An arginine sits at the heart of this site on the OTU domain of the Apple stem pitting virus RNA replication polyprotein. Its side chain offers a binder both a charged tip for hydrogen bonds and salt bridges and a hydrocarbon stem for nonpolar contact.

The target sequence is: FHSFDVEADGNCFWHSVGPLIGVDGEYLKRILHDQAKKDGVKCPRLSKQLEGNTWAEREAVAYFCSHYGIRLNVLYTREECTWIFKPHEVLKAATLICQDNHFKPCMPV

The starting design, a minibinder of 64 residues, is: SIIEKLVEIYGNLEEIAAYLRQETNKARREGDTERAERLKELYQRAQQSATDTLMEIIYLMKHQ

Predicted structure:
């Protein structure tokens, strides 16, 4: 796999995963913010992660994966660990790299 | 409710994972490589369990 840089701001996760569903990363964050309210998902940590320039953490990643049916493997390079976000229905699979809390897309070489 | 119990489990798994990460780093600093690898495996299992629990919580909230 080969990683590519994205903007290093609070929205790096969204910029990394937006291409997986053909949506701009900032727009994706807004879609999910509105959808989480509509779904009645009462999780304060999720709500905070979907607002402003707050970093995406496990809750936002999990909700993204659940909503779009994406099984996401996240490679944490510093810990040398892989974590898997597997939704109930899997429609697509992808891999991200996380370096020092910065998410990057992972492309086959 | 089942959701409330799963949220409690998720929180406990997060706490366990945080503790295991600290102990892994300590073992590495002390040069105990064998212990560090064993703790890292437990850390990874705890974190994966937390993630799996979270995925179920979200599914249940969305469907009821």
């Amino acid at each position: 796999f080969h990683s590519f840089d994205v903007e290093a701001d609070g929205n790096c996760f969204w910029h990394s995963v937006g291409p997986l569903i053909g949506v701009d990363g900032e727009y994706l964050k807004r879609i999910l913010h509105d959808q989480a309210k509509k779904d009645g998902v009462k999780c304060p940590r999720l709500s905070k992660q979907l607002e402003g320039n707050t970093w995406a953490e496990r809750e936002a990643v999990a909700y993204f994966c659940s909503h779009y049916g994406i099984r996401l493997n996240v490679l944490y390079t510093r810990e040398e660990c892989t974590w898997i976000f597997k939704p109930h229905e899997v429609l697509k699979a992808a891999t991200l790299i996380c370096q020092d809390n910065h998410f990057k897309p992972c492309m086959p070489v | 409710s089942i959701i409330e119990k799963l949220v409690e489990i998720y929180g406990n798994l997060e706490e366990i994972a945080a503790y295991l990460r600290q102990e892994t780093n300590k073992a590495r600093r002390e040069g105990d490589t064998e212990r560090a690898e064993r703790l890292k495996e437990l850390y990874q299992r705890a974190q994966q369990s937390a993630t799996d629990t979270l995925m179920e919580i979200i599914y249940l909230m969305k469907h009821q």

That arginine, the target's Arg58, lies on a helical surface with Glu59, Ala62, Tyr63 and Ser66. Nearby, a target strand runs from Glu80 to Phe85, and loops contribute Val41 and His88. The binder meets this surface mainly with its second helix, assisted by its first. Every structure and effect described here comes from a computed assessment of the interface, not from measurement. All mutations are in the binder, and each mutant is compared with its parent, the best design so far.

R21N, in the first helix, is predicted to leave binding about the same. The binder's Arg21 forms a salt bridge with the target's Glu79, whereas the shorter, neutral asparagine finds no lasting partner. The binder's Lys40 also loses some contact with the target's Glu80. The bridge seems to contribute little here, as often happens where water competes for charged groups, and the parent stays.

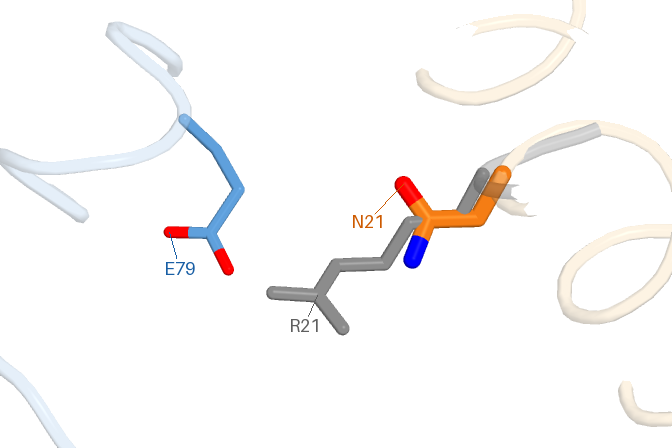
R21N is shown with the target's Glu79, with the old side chain in gray, the new one in orange and the target in blue. Throughout, dashed lines are the polar contacts of just the one model drawn; some don't hold up in repeat predictions, and the text doesn't count them.

K62I, near the end of the second helix, is predicted to be tolerated without benefit, and is not kept. Lysine rests against the target's Asp39 and Tyr63, while isoleucine retains only Tyr63, a natural partner for a nonpolar side chain. The binder's tail picks up contacts with the target's Gly40 and Lys42, but its Tyr10 lets go of the target's Arg58 and Glu59. These gains and losses may roughly cancel.

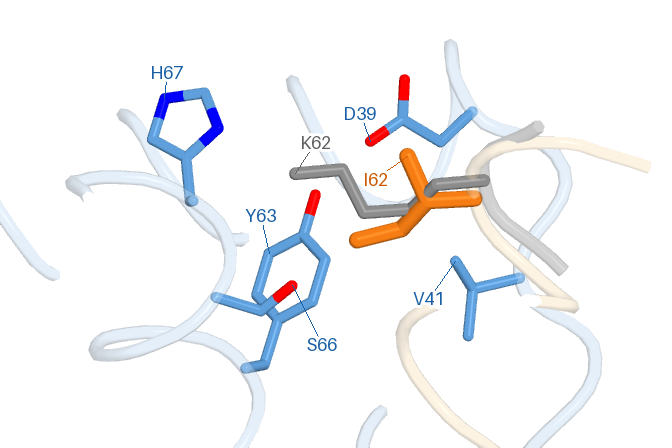
K62I is shown with the target's Asp39, Val41, Tyr63, Ser66 and His67.

K62Y is predicted to diminish binding greatly, so lysine remains. Tyrosine also keeps the target's Tyr63 and gives up Asp39, and it reaches Val41 as well. Since isoleucine loses Asp39 harmlessly, that loss is an unlikely cause. The bulky ring may instead disturb how the helix lies, which would fit the loss of a distant hydrogen bond between the binder's Gln47 and the target's Arg58.

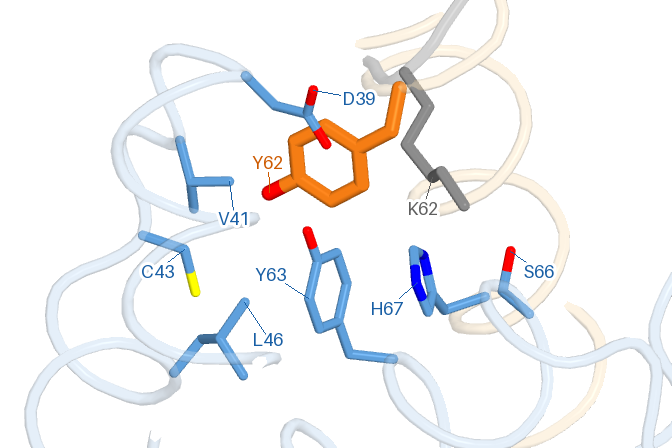
K62Y appears among target residues including Asp39, Val41, Tyr63 and His67.

The combination of M55T, Y59S and M61L makes the design far less likely to bind, by the model, and is discarded. In the parent's second helix, Met55 nestles among the target's Ala62, Cys65, Ser66, Phe85, Lys86 and Pro87, while Tyr59 and Met61 meet the target's His88 and Val41, respectively. The mutant cannot be placed reliably on the target, so its contacts are unknown. Small polar residues at 55 and 59 plausibly cover too little surface, but the effects of the three mutations cannot be separated.

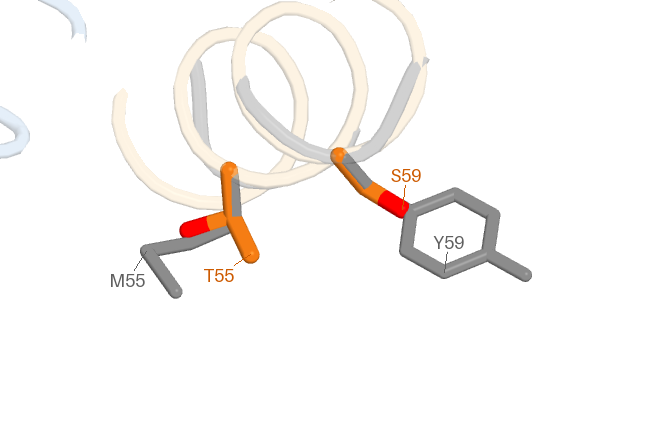
M55T and Y59S are shown with the old binder laid onto the new pose and no target residue close enough to draw.

Y59T on its own is predicted to impair binding. The tyrosine lies against the target's His88, whereas threonine only grazes that residue and Ser66. Farther away, the binder's Tyr10 and Gln47 lose contacts with the target's Arg58. A broad ring probably reaches the histidine's loop in a way that a short, branched side chain cannot, and the parent keeps its tyrosine.

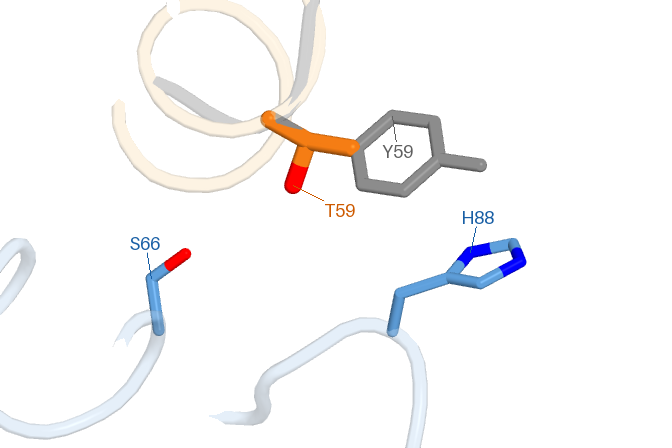
Y59T is shown beside the target's Ser66 and His88.

With L54A, in the second helix, predicted binding hardly changes. Leucine spans the target's Arg58, Glu59 and Ala62, and alanine touches only Arg58. Losing so much nonpolar bulk at an interface is often costly, but neighbours may compensate: the binder's Tyr10 settles against the target's Glu59, and its Thr51 gains a hydrogen bond to the target's Arg58. Leucine is retained, although it appears dispensable.

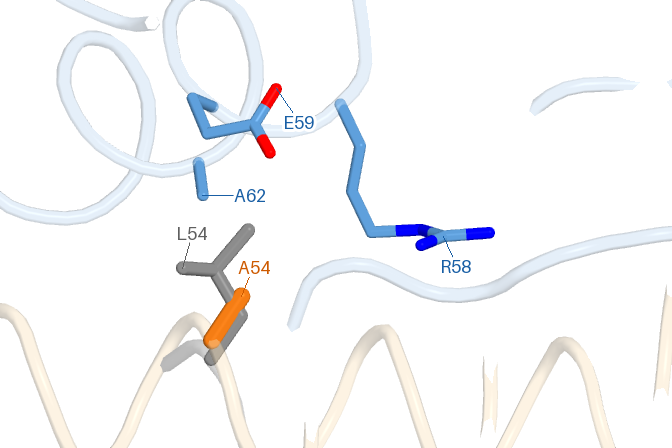
L54A is shown with the target's Arg58, Glu59 and Ala62.

Q44M is predicted to neither stabilize nor destabilize the complex. From the second helix, glutamine and methionine both lean on Cys81 in the target's strand, suggesting that this contact does not need a polar tip. The binder's Arg21 and Lys40 lose their salt bridges to the target's Glu79 and Glu80 at no evident net cost. The parent is unchanged.

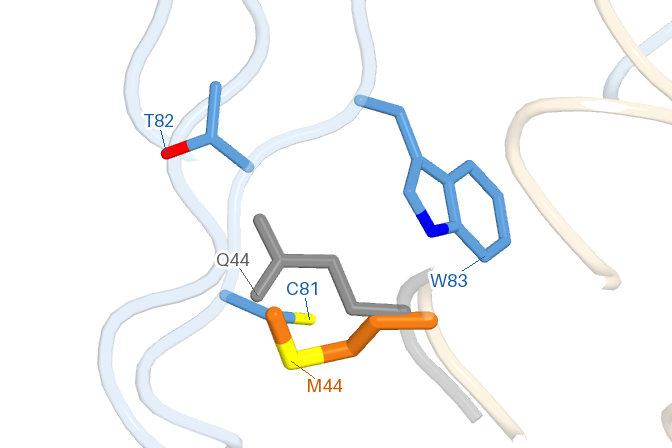
Q44M appears beside the target's Cys81, Thr82 and Trp83.

M55K is predicted to destabilize the complex and is dropped. Lysine keeps contact with the target's Phe85, reaches His88 and hydrogen bonds to the backbone of Lys86, but it abandons Ala62, Cys65, Ser66 and Pro87. The whole binder shifts, bringing its first helix onto the target's Lys42 and Cys43 and costing it contacts with Arg58. Lysine is long and flexible like methionine, so the likely difficulty is its charge, which is expensive to bury in a largely nonpolar hollow.

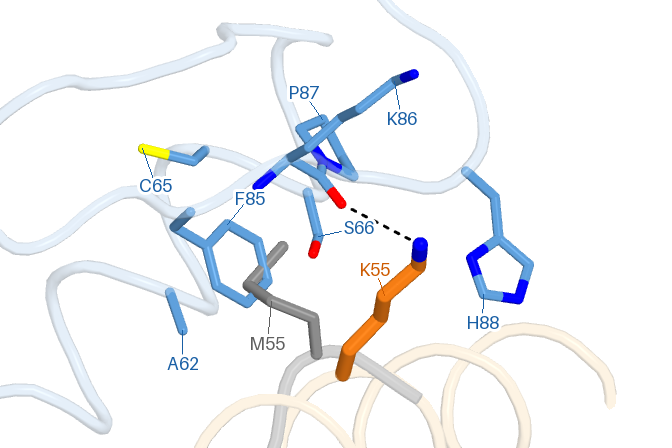
M55K is shown among the target's Ala62, Cys65, Ser66, Phe85, Lys86, Pro87 and His88.

Together, E14L, Q47E and K62P are predicted to be damaging. In the first helix, Glu14 forms salt bridges with the target's Arg45 and Arg58. Leucine forfeits both, though it also removes a repulsion from the target's Glu59. The new Glu47 turns a hydrogen bond with the target's Arg58 into a salt bridge and stays against Trp83. Proline at 62, a poor fit for most helices, leaves the target's Tyr63 and scarcely reaches Asp39. The lost bridges and the proline are both plausible causes, but neither is isolated, and none of the mutations is kept.

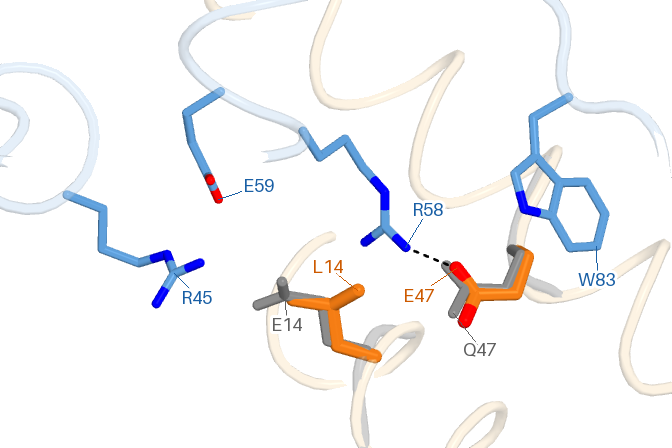
Q47E and E14L are shown with the target's Arg45, Arg58, Glu59 and Trp83.

A50V, in the second helix, is predicted to boost binding, and this mutant becomes the parent. Alanine hardly reaches the target's Arg58, whereas valine's extra methyl groups rest against it, probably filling a gap beside the arginine. Elsewhere, the binder's Thr51 and Lys62 gain hydrogen bonds to the target's Arg58 and Ser66, respectively, and its Arg28 forms a salt bridge with the target's Glu80. The predicted gain comes even though the binder's Glu14 loses its bridge to Arg58, which suggests that a close fit around this arginine can make up for a lost charge pair.

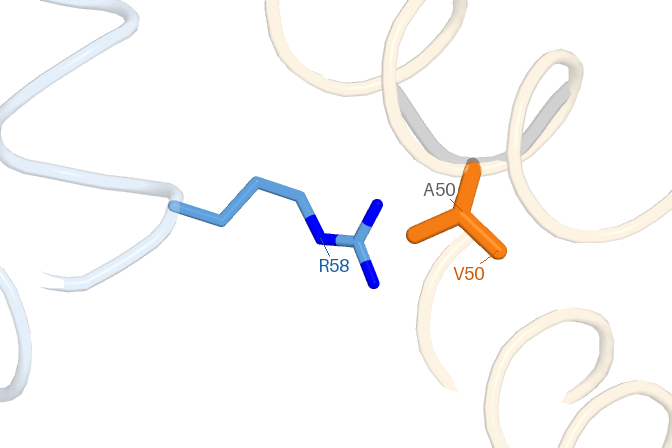
A50V is shown next to the target's Arg58.

Q44R leaves the new parent about as likely to bind, by the model, and is not adopted here. Glutamine in this parent touches the target's Cys81 and hydrogen bonds to the backbone of Glu80. Arginine keeps Cys81 but bonds instead to the target's Trp83, through its own backbone. It forms no salt bridge, and the binder's Arg28 loses its bridge to Glu80, so the result looks like an even trade.

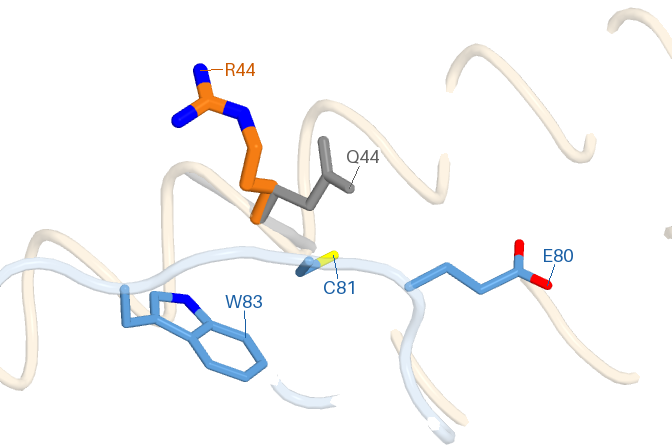
Q44R appears with the target's Glu80, Cys81 and Trp83.

M61W, near the binder's C terminus, is predicted to diminish binding. Methionine touches Val41 in a target loop, and tryptophan adds Cys43. Next door, the binder's Lys62 exchanges its hydrogen bond to the target's Ser66 for one to His67, and its packing against Asp39 for a salt bridge. These contacts do not readily explain the decline, though the rigid indole may be harder to accommodate. Methionine stays.

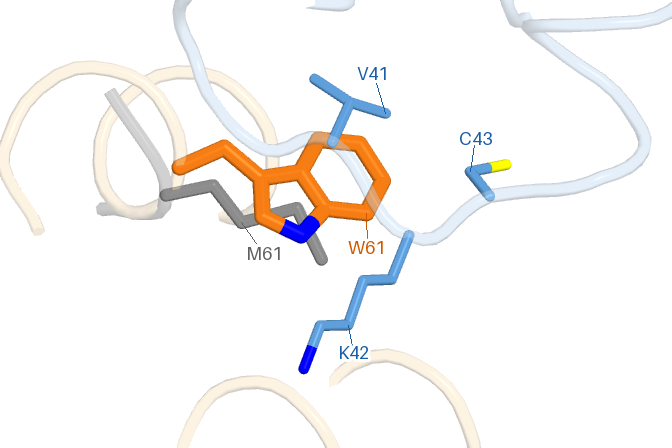
M61W is shown with the target's Val41, Lys42 and Cys43.

K40L, early in the second helix, is predicted to improve binding and is carried forward. Lysine lies against the target's Glu80 and forms a salt bridge with it, while leucine makes only glancing contact. The binder's Arg21 takes over, pairing with Glu80 and hydrogen bonding to the backbone of the target's Glu79. With the binder's Arg28 also nearby, removing the lysine may relieve a crowding of positive charge, and leucine's preference for helices may help too. A mutation can thus matter through what it allows its neighbours to do.

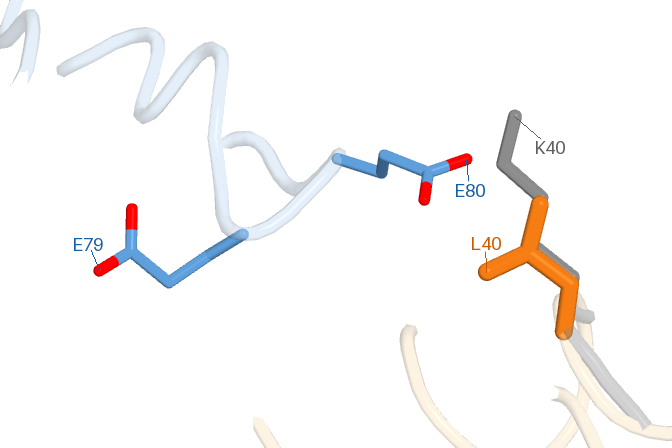
K40L is shown beside the target's Glu79 and Glu80.

T24I, in the first helix, has no appreciable effect on predicted binding. Neither threonine nor the more hydrophobic isoleucine makes lasting contact with the target, which probably explains the indifference. A distant contact appears between the binder's Lys62 and the target's Tyr63, but the parent remains as it is.

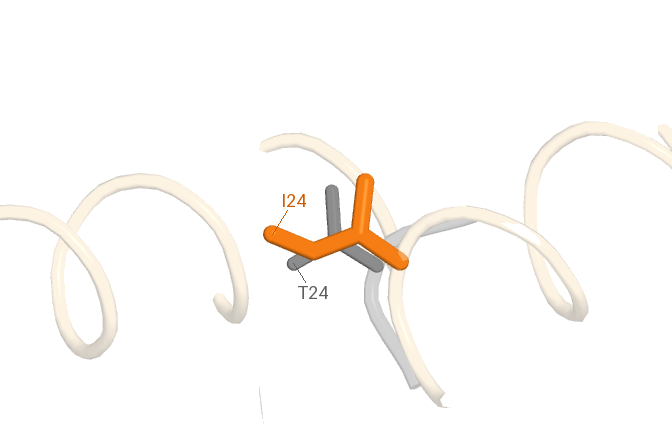
T24I is shown with no target residue near enough to draw.

N12K, T24I and Q44R in combination are predicted to be slightly advantageous, and all three pass into the parent. Positions 12 and 24, in the first helix, have no persistent target partner before or after. The binder's Arg44 does what glutamine did, touching the target's Cys81 and hydrogen bonding to the backbone of Glu80. The contacts therefore do not explain the small gain. T24I and Q44R each made little difference alone, the latter in an earlier parent, and N12K is untested alone, so no single mutation earns the credit.

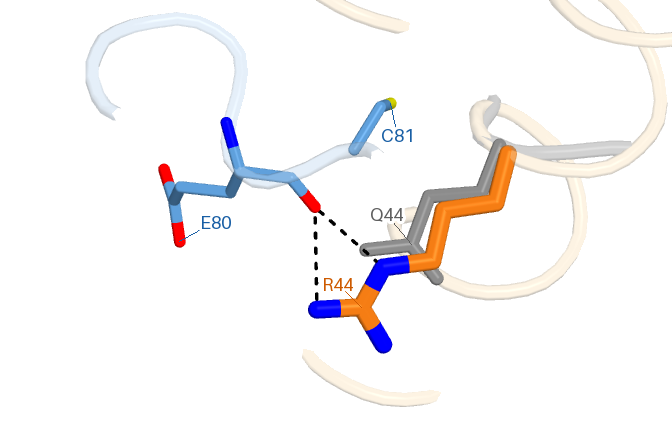
Q44R is shown with the target's Glu80 and Cys81.

The mutant carrying E14Q, Q47W and Q48L is less likely to bind, by the model, and is set aside. Glutamine at 14 gives up the salt bridge with the target's Arg45 for a hydrogen bond to Arg58. Tryptophan at 47 lies against the target's Arg58, Cys81 and Trp83 but lacks glutamine's hydrogen bonding to the arginine. Leucine at 48 still touches the target's Ile84, yet its side chain cannot bond to that residue's backbone. The binder's Val50 and Thr51 also lose hold of Arg58. New hydrogen bonds from the binder's Tyr10 to Arg58 and from its Thr51 to the Ile84 backbone apparently fail to compensate, though the blame cannot be assigned to one mutation.

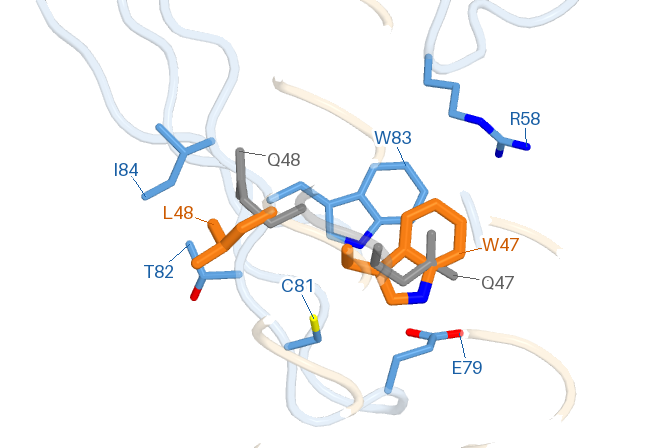
Q47W and Q48L appear with the target's Arg58, Glu79, Cys81, Thr82, Trp83 and Ile84.

The best design overall carries N12K, T24I, K40L, Q44R and A50V. Its interface is modelled with confidence, and it is predicted to be far more likely to bind than the starting design.

Its sequence is: SIIEKLVEIYGKLEEIAAYLRQEINKARREGDTERAERLLELYRRAQQSVTDTLMEIIYLMKHQ

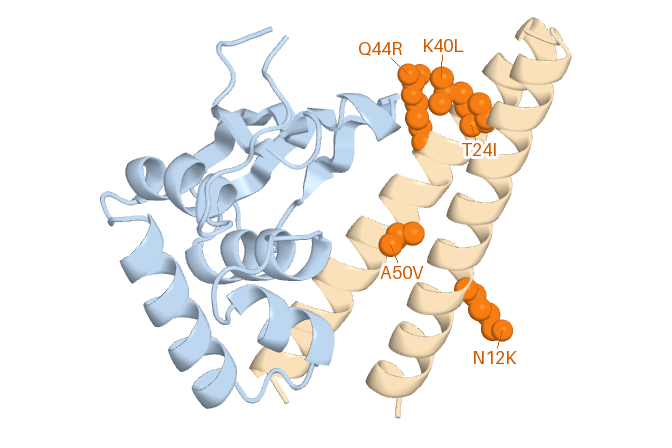
The whole final complex is shown with the target in pale blue, the binder in pale orange and the side chains that differ from the start as orange spheres.

The predictions favor a binder that surrounds the target's Arg58 with both nonpolar contact and hydrogen bonds, supplied here by a compact valine at 50 and the polar Gln47 and Thr51. Farther along the same helix, they favor a flexible, uncharged methionine at 55 for the hollow between the target's Ala62 and Phe85, an aromatic ring at 59 for the target's His88, and methionine over tryptophan at 61. Near the target's Glu79 and Glu80, the preferred arrangement is leucine at binder position 40, with arginines at 21 and 28 providing the charge. The binder's Glu14 and Gln48, which engage the target's Arg45 and Ile84 backbone, seem worth keeping, although the evidence for them, as for Gln47, comes only from combined mutations.

Binder positions 24, 44 and 54 accept the substitutions tried, and 62 accepts isoleucine. The changes to avoid, by these predictions, are a positive charge at 55, a small polar residue at 59, bulky rings at 61 or 62, and the wholesale replacement of the polar groups that face the target's Arg45, Arg58 and strand backbone.